# Mutations of an antibody Fv against a Moorena DUF4351 domain-containing protein

The starting design was an antibody Fv modelled against a largely helical surface of the DUF4351 domain-containing protein from Moorena, with CDR-H3 and CDR-L1 supplying most of the interface. All structures and binding changes were computational predictions, and none was checked by experiment.

Target sequence: MEKGREWLLEVLRIRFEDVPRELVETINQIKEDSMLTMLHRQAITIASVEEFMVVVNQQLASGEQSSEESGT

Starting design: VH: EVQLVQSGAEVKKPGESLKISCKGSGYDFTYYAIGWVRQMPGKGLEWMGDILPEESLITYSEKFKVQVTISADKSISTAYLQWSSLKASDTAMYYCARNLSGWLLAALSPFAYWGQGTLVTVSS VL: DIVMTQTPLSLSVTPGQPASISCRSSQSLLDRLGDNALHWYLQKPGQSPQLLIYKASNRDSGVPDRFSGSGSGTDFTLKISRVEAEDVGVYYCSQALGGTRTFGQGTKVEIK

This is the structural model for those sequences.
Amino acid sequence: MEKGREWLLEVLRIRFEDVPRELVETINQIKEDSMLTMLHRQAITIASVEEFMVVVNQQLASGEQSSEESGT
Amino acid sequence: EVQLVQSGAEVKKPGESLKISCKGSGYDFTYYAIGWVRQMPGKGLEWMGDILPEESLITYSEKFKVQVTISADKSISTAYLQWSSLKASDTAMYYCARNLSGWLLAALSPFAYWGQGTLVTVSS
Amino acid sequence: DIVMTQTPLSLSVTPGQPASISCRSSQSLLDRLGDNALHWYLQKPGQSPQLLIYKASNRDSGVPDRFSGSGSGTDFTLKISRVEAEDVGVYYCSQALGGTRTFGQGTKVEIK
């Protein structure tokens, strides 16, 4: 869990020059490993930090899973 | 200081269109979501929907999603609530409200700042 | 749909006495950040609603410490330790979970 958060933040810092403090704080509060895993996958491919923040917002609103899931 | 100033009271007839406004000031308008809340005369509060102005992302209450349109104009820091065809049952007080937290947490955030309300009266 | 049920719907209180309002949700309000997405508002007569308590137990800025919130999951309580004349109005609990919001029916607090 803690390592998952740290790695997600590291990916974001590598890919994006400026990671908003609110985003860092929010990521550190995420309790679900499944949510962190999905966000990690998004952080690798997403075009901007703003688009990543939209994904986070949608995940917090949905309560369950990202739109990319399910076909497993 | 954060302020939400709504457009004035409206008296309309059934079938007319209406667009009411909510102007935000004292903060970065695009950073926070704006929600709309209806209060029918003598009744409780009903959430109608939220808008995240930066992304123009709108979430509607299922009850209201066909009845109203929510929008925003970032260039003048203003959110809107709009009807294409009013009904007598639309007679109510309408509040806009801003989330406590920035838009990232909007789905979980309470409404911390409220407009003064816009009374809409629809009668034949 | 998450249903919010408040009890009582009306409350008459002698000034200086405590008041307690219950709010129950049809499902857990624990969000994905580990907080309860339960908020309390007061609407004084003739005024817009105002935020009192957010995330079940946090007082908003400027809210007197005689107001306190507690509870978790599905059962929440707002307490006023000593009701004052300015506390008259309608109290609403509200959920903000899953991208929607619903309000309880409201509890009207009056001075006896």

Numbering is sequential along each chain, and residues without a VH or VL label belong to the target. In CDR-H3, VH Trp103 and VH Leu104 lay against the hydrophobic surface around Met53 and hydrogen-bonded to Asn57 through their backbones. In CDR-L1, VL Arg32 formed a salt bridge with Glu32, while VL Leu33 rested on Gln29, Ile30 and Leu60. CDR-L3 made backbone hydrogen bonds with Ala61, and CDR-H2 lay beside Glu50 and Val54.

(1) VL Leu97Gly with VL Gly99Asn gave a large predicted loss. VL Leu97 had made no consistent contact, whereas VL Gly99 had bonded to the Ala61 backbone. The variant could not be placed reliably, perhaps because shifting the glycines altered the shape of CDR-L3.

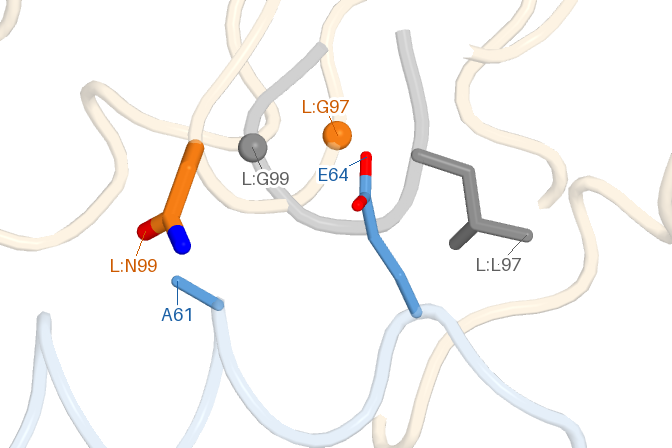
VL Leu97Gly and VL Gly99Asn near Ala61 and Glu64, with old side chains gray, new ones orange and target residues blue. Throughout, dashed lines are the polar contacts of just the one model drawn; the description keeps to bonds found in a majority of the models.

(2) VH Trp103His with VL Gly98Tyr was strongly disfavored by the calculation. The tryptophan had covered Met53 and Val54, and the glycine had bonded to Ala61. No dependable pose emerged; histidine offers less hydrophobic surface, and tyrosine may have crowded CDR-L3.

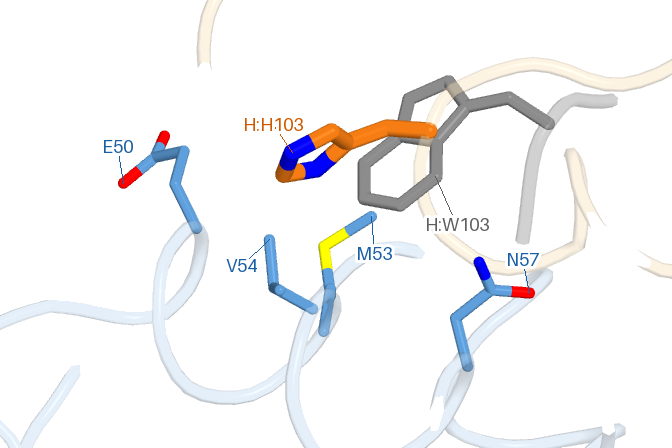
VH Trp103His beside Met53, Val54 and Asn57.

(3) VH Glu55Phe, VH Ala107Trp, VL Arg32Gly and VL Leu33Phe were together predicted to be severely damaging. The new contacts were uncertain. Glycine removed the side chain that had paired with Glu32, while bulky rings replaced the alanine against Ala61 and the leucine against Ile30, where room may have been limited.

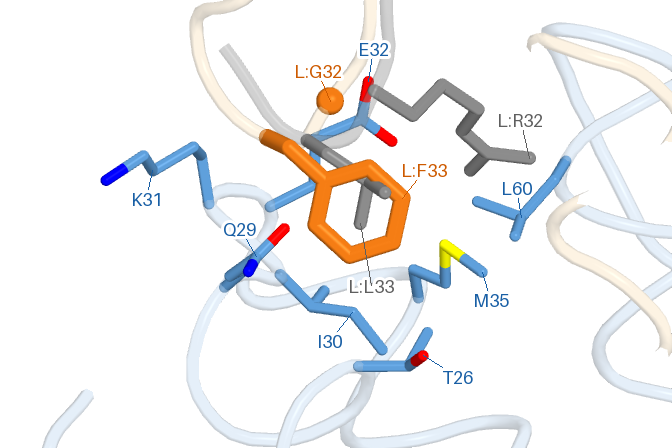
VL Arg32Gly and VL Leu33Phe, overlaid on the parent pose near Ile30, Glu32 and Leu60.

(4) A variant carrying VH Glu55Phe, VH Trp103Phe and VL Arg32Gly was much less likely to bind, by the model. Its placement was unresolved. Besides its salt bridge, the arginine had contacted Met35 and hydrogen-bonded to Gln59 and Glu64, so its removal plausibly loosened CDR-L1.

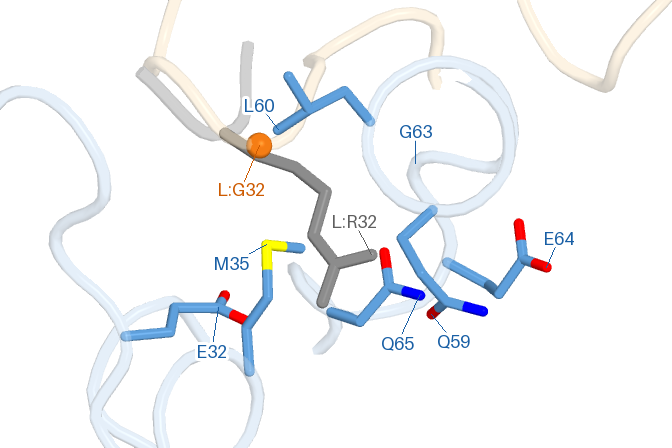
VL Arg32Gly among Glu32, Met35, Gln59 and Glu64.

(5) VH Glu54Asp, VH Leu104Phe, VH Ala106Lys and VL Leu33Tyr were predicted to weaken binding greatly. VH Leu104 had nestled among Glu22, Leu23, Thr26, Met53 and Val56, and VH Ala106 had grazed Asn57. Aromatic rings may have fitted both leucine sites poorly, although no reliable structure was available to show this.

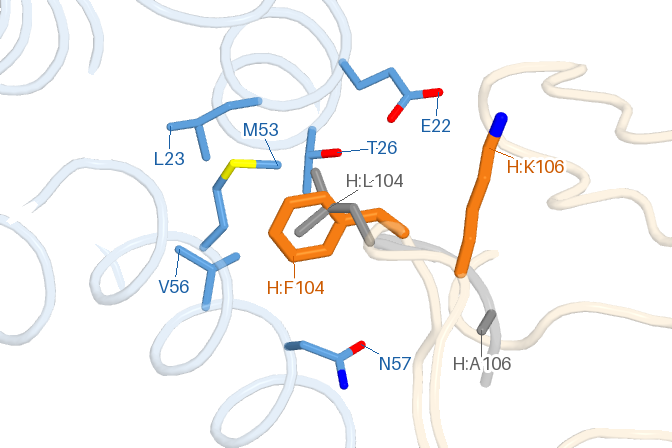
VH Leu104Phe and VH Ala106Lys near Leu23, Met53 and Asn57.

(6) Combining VH Trp103Phe, VL Arg32Gly, VL Leu33Phe and VL Gly98Asn produced a large predicted loss. The replaced residues had contacted Met53, Glu32, Ile30 and Ala61, respectively. With three loops altered and no settled pose, the cause could not be localized.

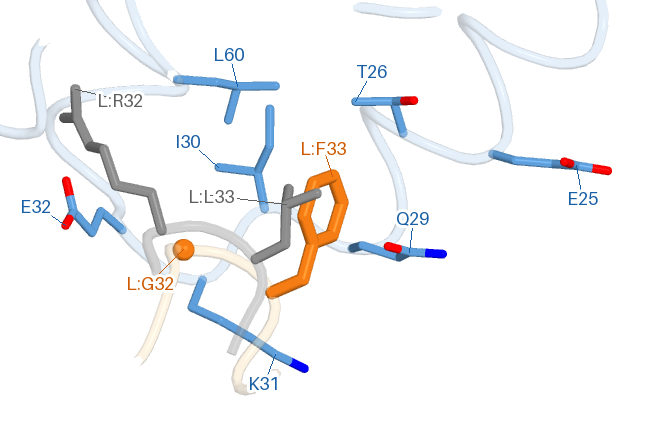
VL Arg32Gly and VL Leu33Phe, superimposed on the parent pose beside Gln29, Ile30 and Glu32.

(7) The calculation on VL Arg32Tyr with VL Gly34Ile strongly disfavored the pair and left its orientation uncertain. Tyrosine lacked the charge to pair with Glu32, and a branched isoleucine may have strained CDR-L1 where glycine had just reached Lys31.

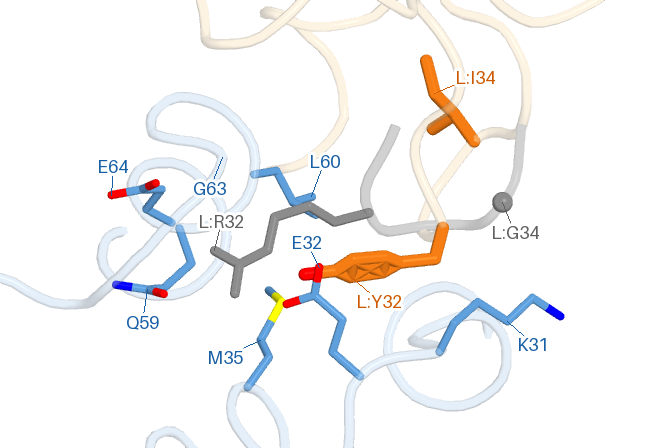
VL Arg32Tyr and VL Gly34Ile, overlaid on the parent pose near Lys31 and Glu32.

(8) VH Tyr31Arg, VH Leu104Tyr, VH Leu108Ser and VL Arg32Lys were predicted to be highly damaging. VH Tyr31 had hydrogen-bonded to Glu22, and VH Leu108 had leaned on Leu60. No new contacts could be assigned. Both leucine sites became more polar, and lysine, though still positive, may not have reproduced arginine's hydrogen bonds.

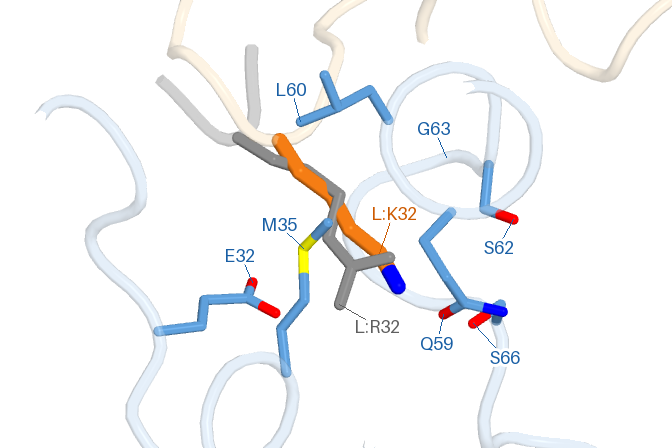
VL Arg32Lys beside Glu32, Met35 and Gln59.

(9) VH Glu54Lys, VH Glu55Phe, VH Trp103Phe and VL Arg101Lys were predicted to be tolerated, with essentially no change, and the parent sequence was kept. VH Lys54 formed a salt bridge with Glu50, and VH Phe55 lay against Glu50 and Val54. VH Phe103 retained the Met53 and Asn57 contacts but lost Val54, while VL position 101 had no regular contact before or after. Elsewhere, VH Leu105, VH Leu108 and VL Gly98 lost their contacts, possibly offsetting the better charge pairing.

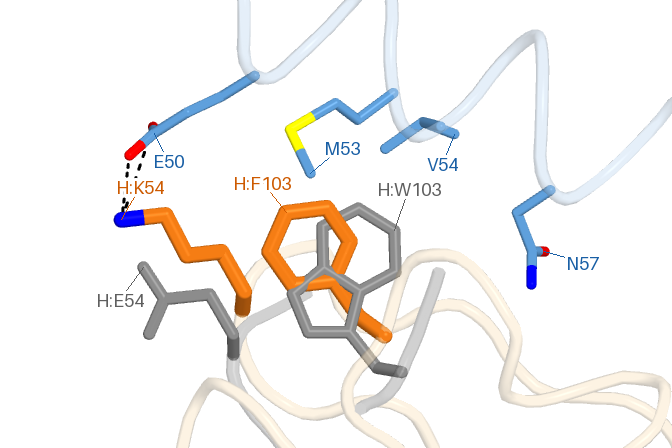
VH Trp103Phe and VH Glu54Lys near Glu50, Met53 and Val54.

(10) With VH Leu105Asp and VL Gly98Ser, the Fv was far less likely to bind, by the model. No convincing complex formed. Aspartate put a charge where leucine had covered Thr26, and serine may have disturbed the backbone bond to Ala61.

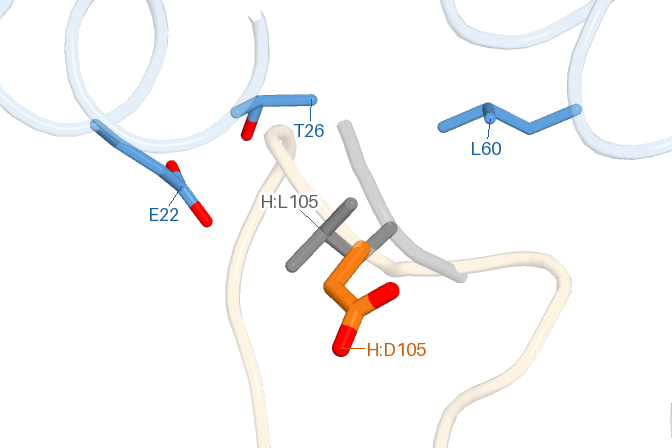
VH Leu105Asp, superimposed on the parent pose near Glu22 and Thr26.

(11) VH Trp103Phe, VH Leu104His and VL Gly34Gln were predicted to weaken binding sharply. The pose was indeterminate. Polar histidine probably suited the Leu23, Met53 and Val56 surface less well than leucine, but its effect was not separable from the other mutations.

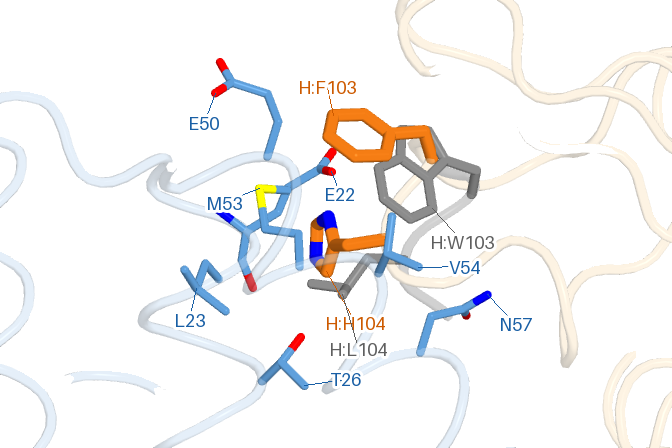
VH Leu104His and VH Trp103Phe beside Leu23, Met53 and Val54.

(12) VH Glu54Tyr, VH Trp103Phe, VH Phe111Leu and VL Gly99Phe brought a large predicted loss, without a trustworthy pose. Phenylalanine may have obstructed the approach of CDR-L3 to Ala61. VH Phe111 had made no persistent target contact, so any effect there was presumably indirect.

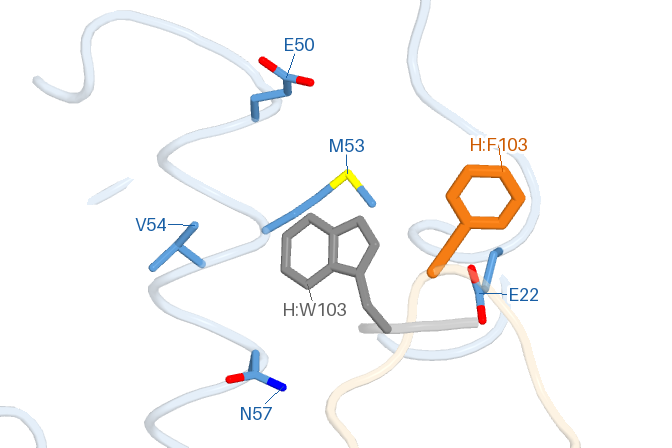
VH Trp103Phe, overlaid on the parent pose near Met53, Val54 and Asn57.

(13) VH Glu54Lys with VH Glu55Phe gave a predicted gain and became the parent sequence. Both glutamates had sat near the like-charged Glu50. Lysine now formed a salt bridge with it, and phenylalanine maintained contact with Val54 without a charge. Exchanging repulsion for attraction apparently outweighed the lost contacts of VH Leu104 with Thr26 and VL Gly98 with Ala61. By comparison, VH Trp103Phe, VL Arg101Lys or both seemed to have cancelled this benefit in variant 9.

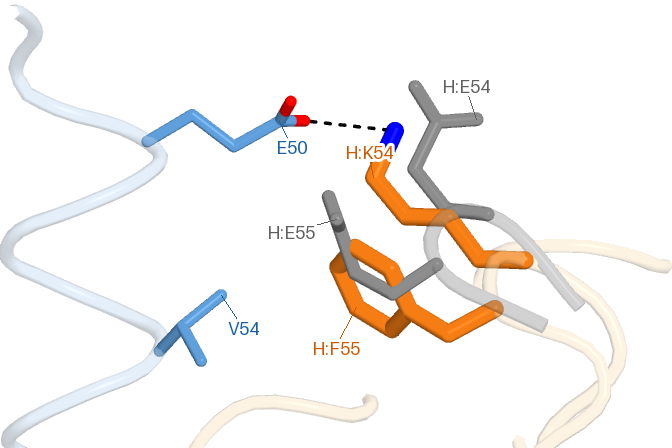
VH Glu55Phe and VH Glu54Lys beside Glu50 and Val54.

(14) VH Leu108Thr, VL Asp35Asn, VL Ala96Ser and VL Leu97Gln were favored by the calculation and carried forward. VL Asn35 hydrogen-bonded to Gln29, which the aspartate had only brushed; an amide can donate hydrogen bonds as well as accept them. VH Thr108 gave up most of the contact with Leu60, and neither CDR-L3 position engaged the target consistently. The new bond was a plausible contributor, but was not tested alone.

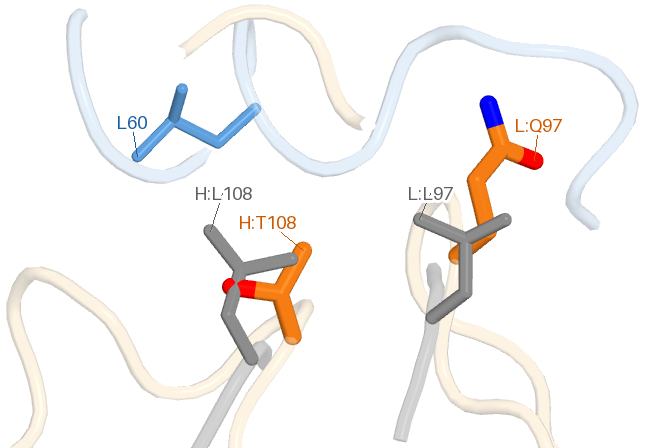
VH Leu108Thr and VL Leu97Gln, shown with Leu60.

(15) VH Tyr31Arg, VH Ala33Gly and VL Gly99Ala were predicted to strengthen binding and were retained. In the parent sequence, VL Gly99 had come to touch Leu60 and Ala61 only lightly, whereas VL Ala99 regained the backbone hydrogen bond with Ala61. Alanine may have steadied the loop without the bulk of asparagine or phenylalanine. Neither CDR-H1 position had a stable contact in parent or variant, so contacts did not explain any contribution from them.

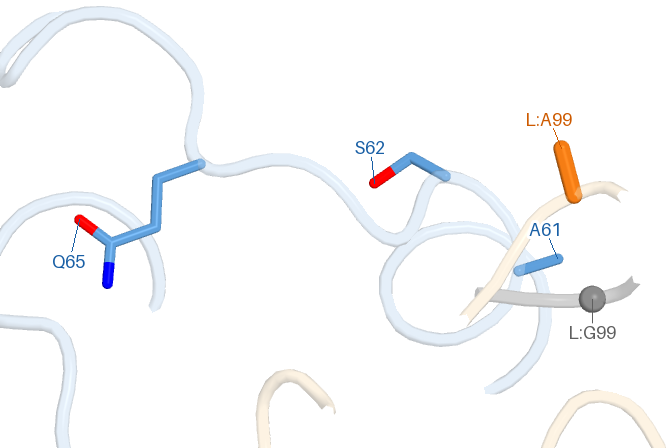
VL Gly99Ala near Ala61, Ser62 and Gln65.

Variant 15 was the best design overall, combining the mutations of variants 13, 14 and 15 for a large predicted gain over the start. Its interface was modelled with confidence, and VL Gln97 now hydrogen-bonded to the Gly63 backbone.

Final design: VH: EVQLVQSGAEVKKPGESLKISCKGSGYDFTRYGIGWVRQMPGKGLEWMGDILPKFSLITYSEKFKVQVTISADKSISTAYLQWSSLKASDTAMYYCARNLSGWLLAATSPFAYWGQGTLVTVSS VL: DIVMTQTPLSLSVTPGQPASISCRSSQSLLDRLGNNALHWYLQKPGQSPQLLIYKASNRDSGVPDRFSGSGSGTDFTLKISRVEAEDVGVYYCSQSQGATRTFGQGTKVEIK

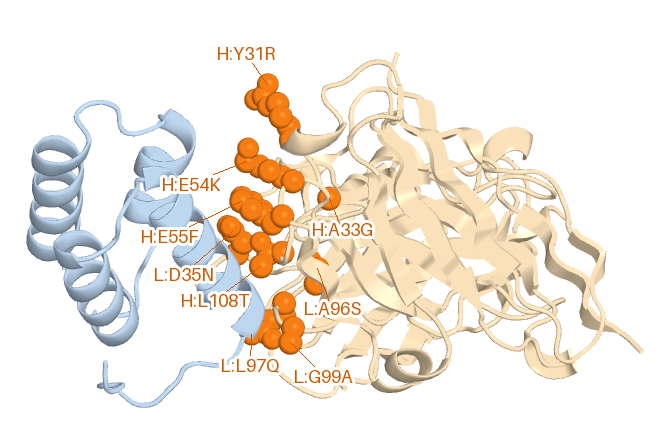
The final complex, with the target pale blue, the binder pale orange and side chains differing from the start as orange spheres.

The predictions favored a hydrophobic core of VH Trp103, VH Leu104 and VH Leu105 against the helices bearing Leu23 and Met53, with backbone bonds to Asn57 and VL Leu33 against Ile30 and Leu60. They favored positive side chains on either flank, VH Lys54 for Glu50 and VL Arg32 for Glu32, together with an uncharged aromatic VH Phe55 over Val54. Small residues at VH 107 and VL 99 suited the approach to Ala61, and amides at VL 35 and VL 97 offered hydrogen bonds. The features to avoid, all inferred from combined mutations, were acidic residues near Glu50, replacement of VL Arg32, aromatic or polar substitutes for the core leucines, and bulky side chains in place of the CDR-L1 and CDR-L3 glycines.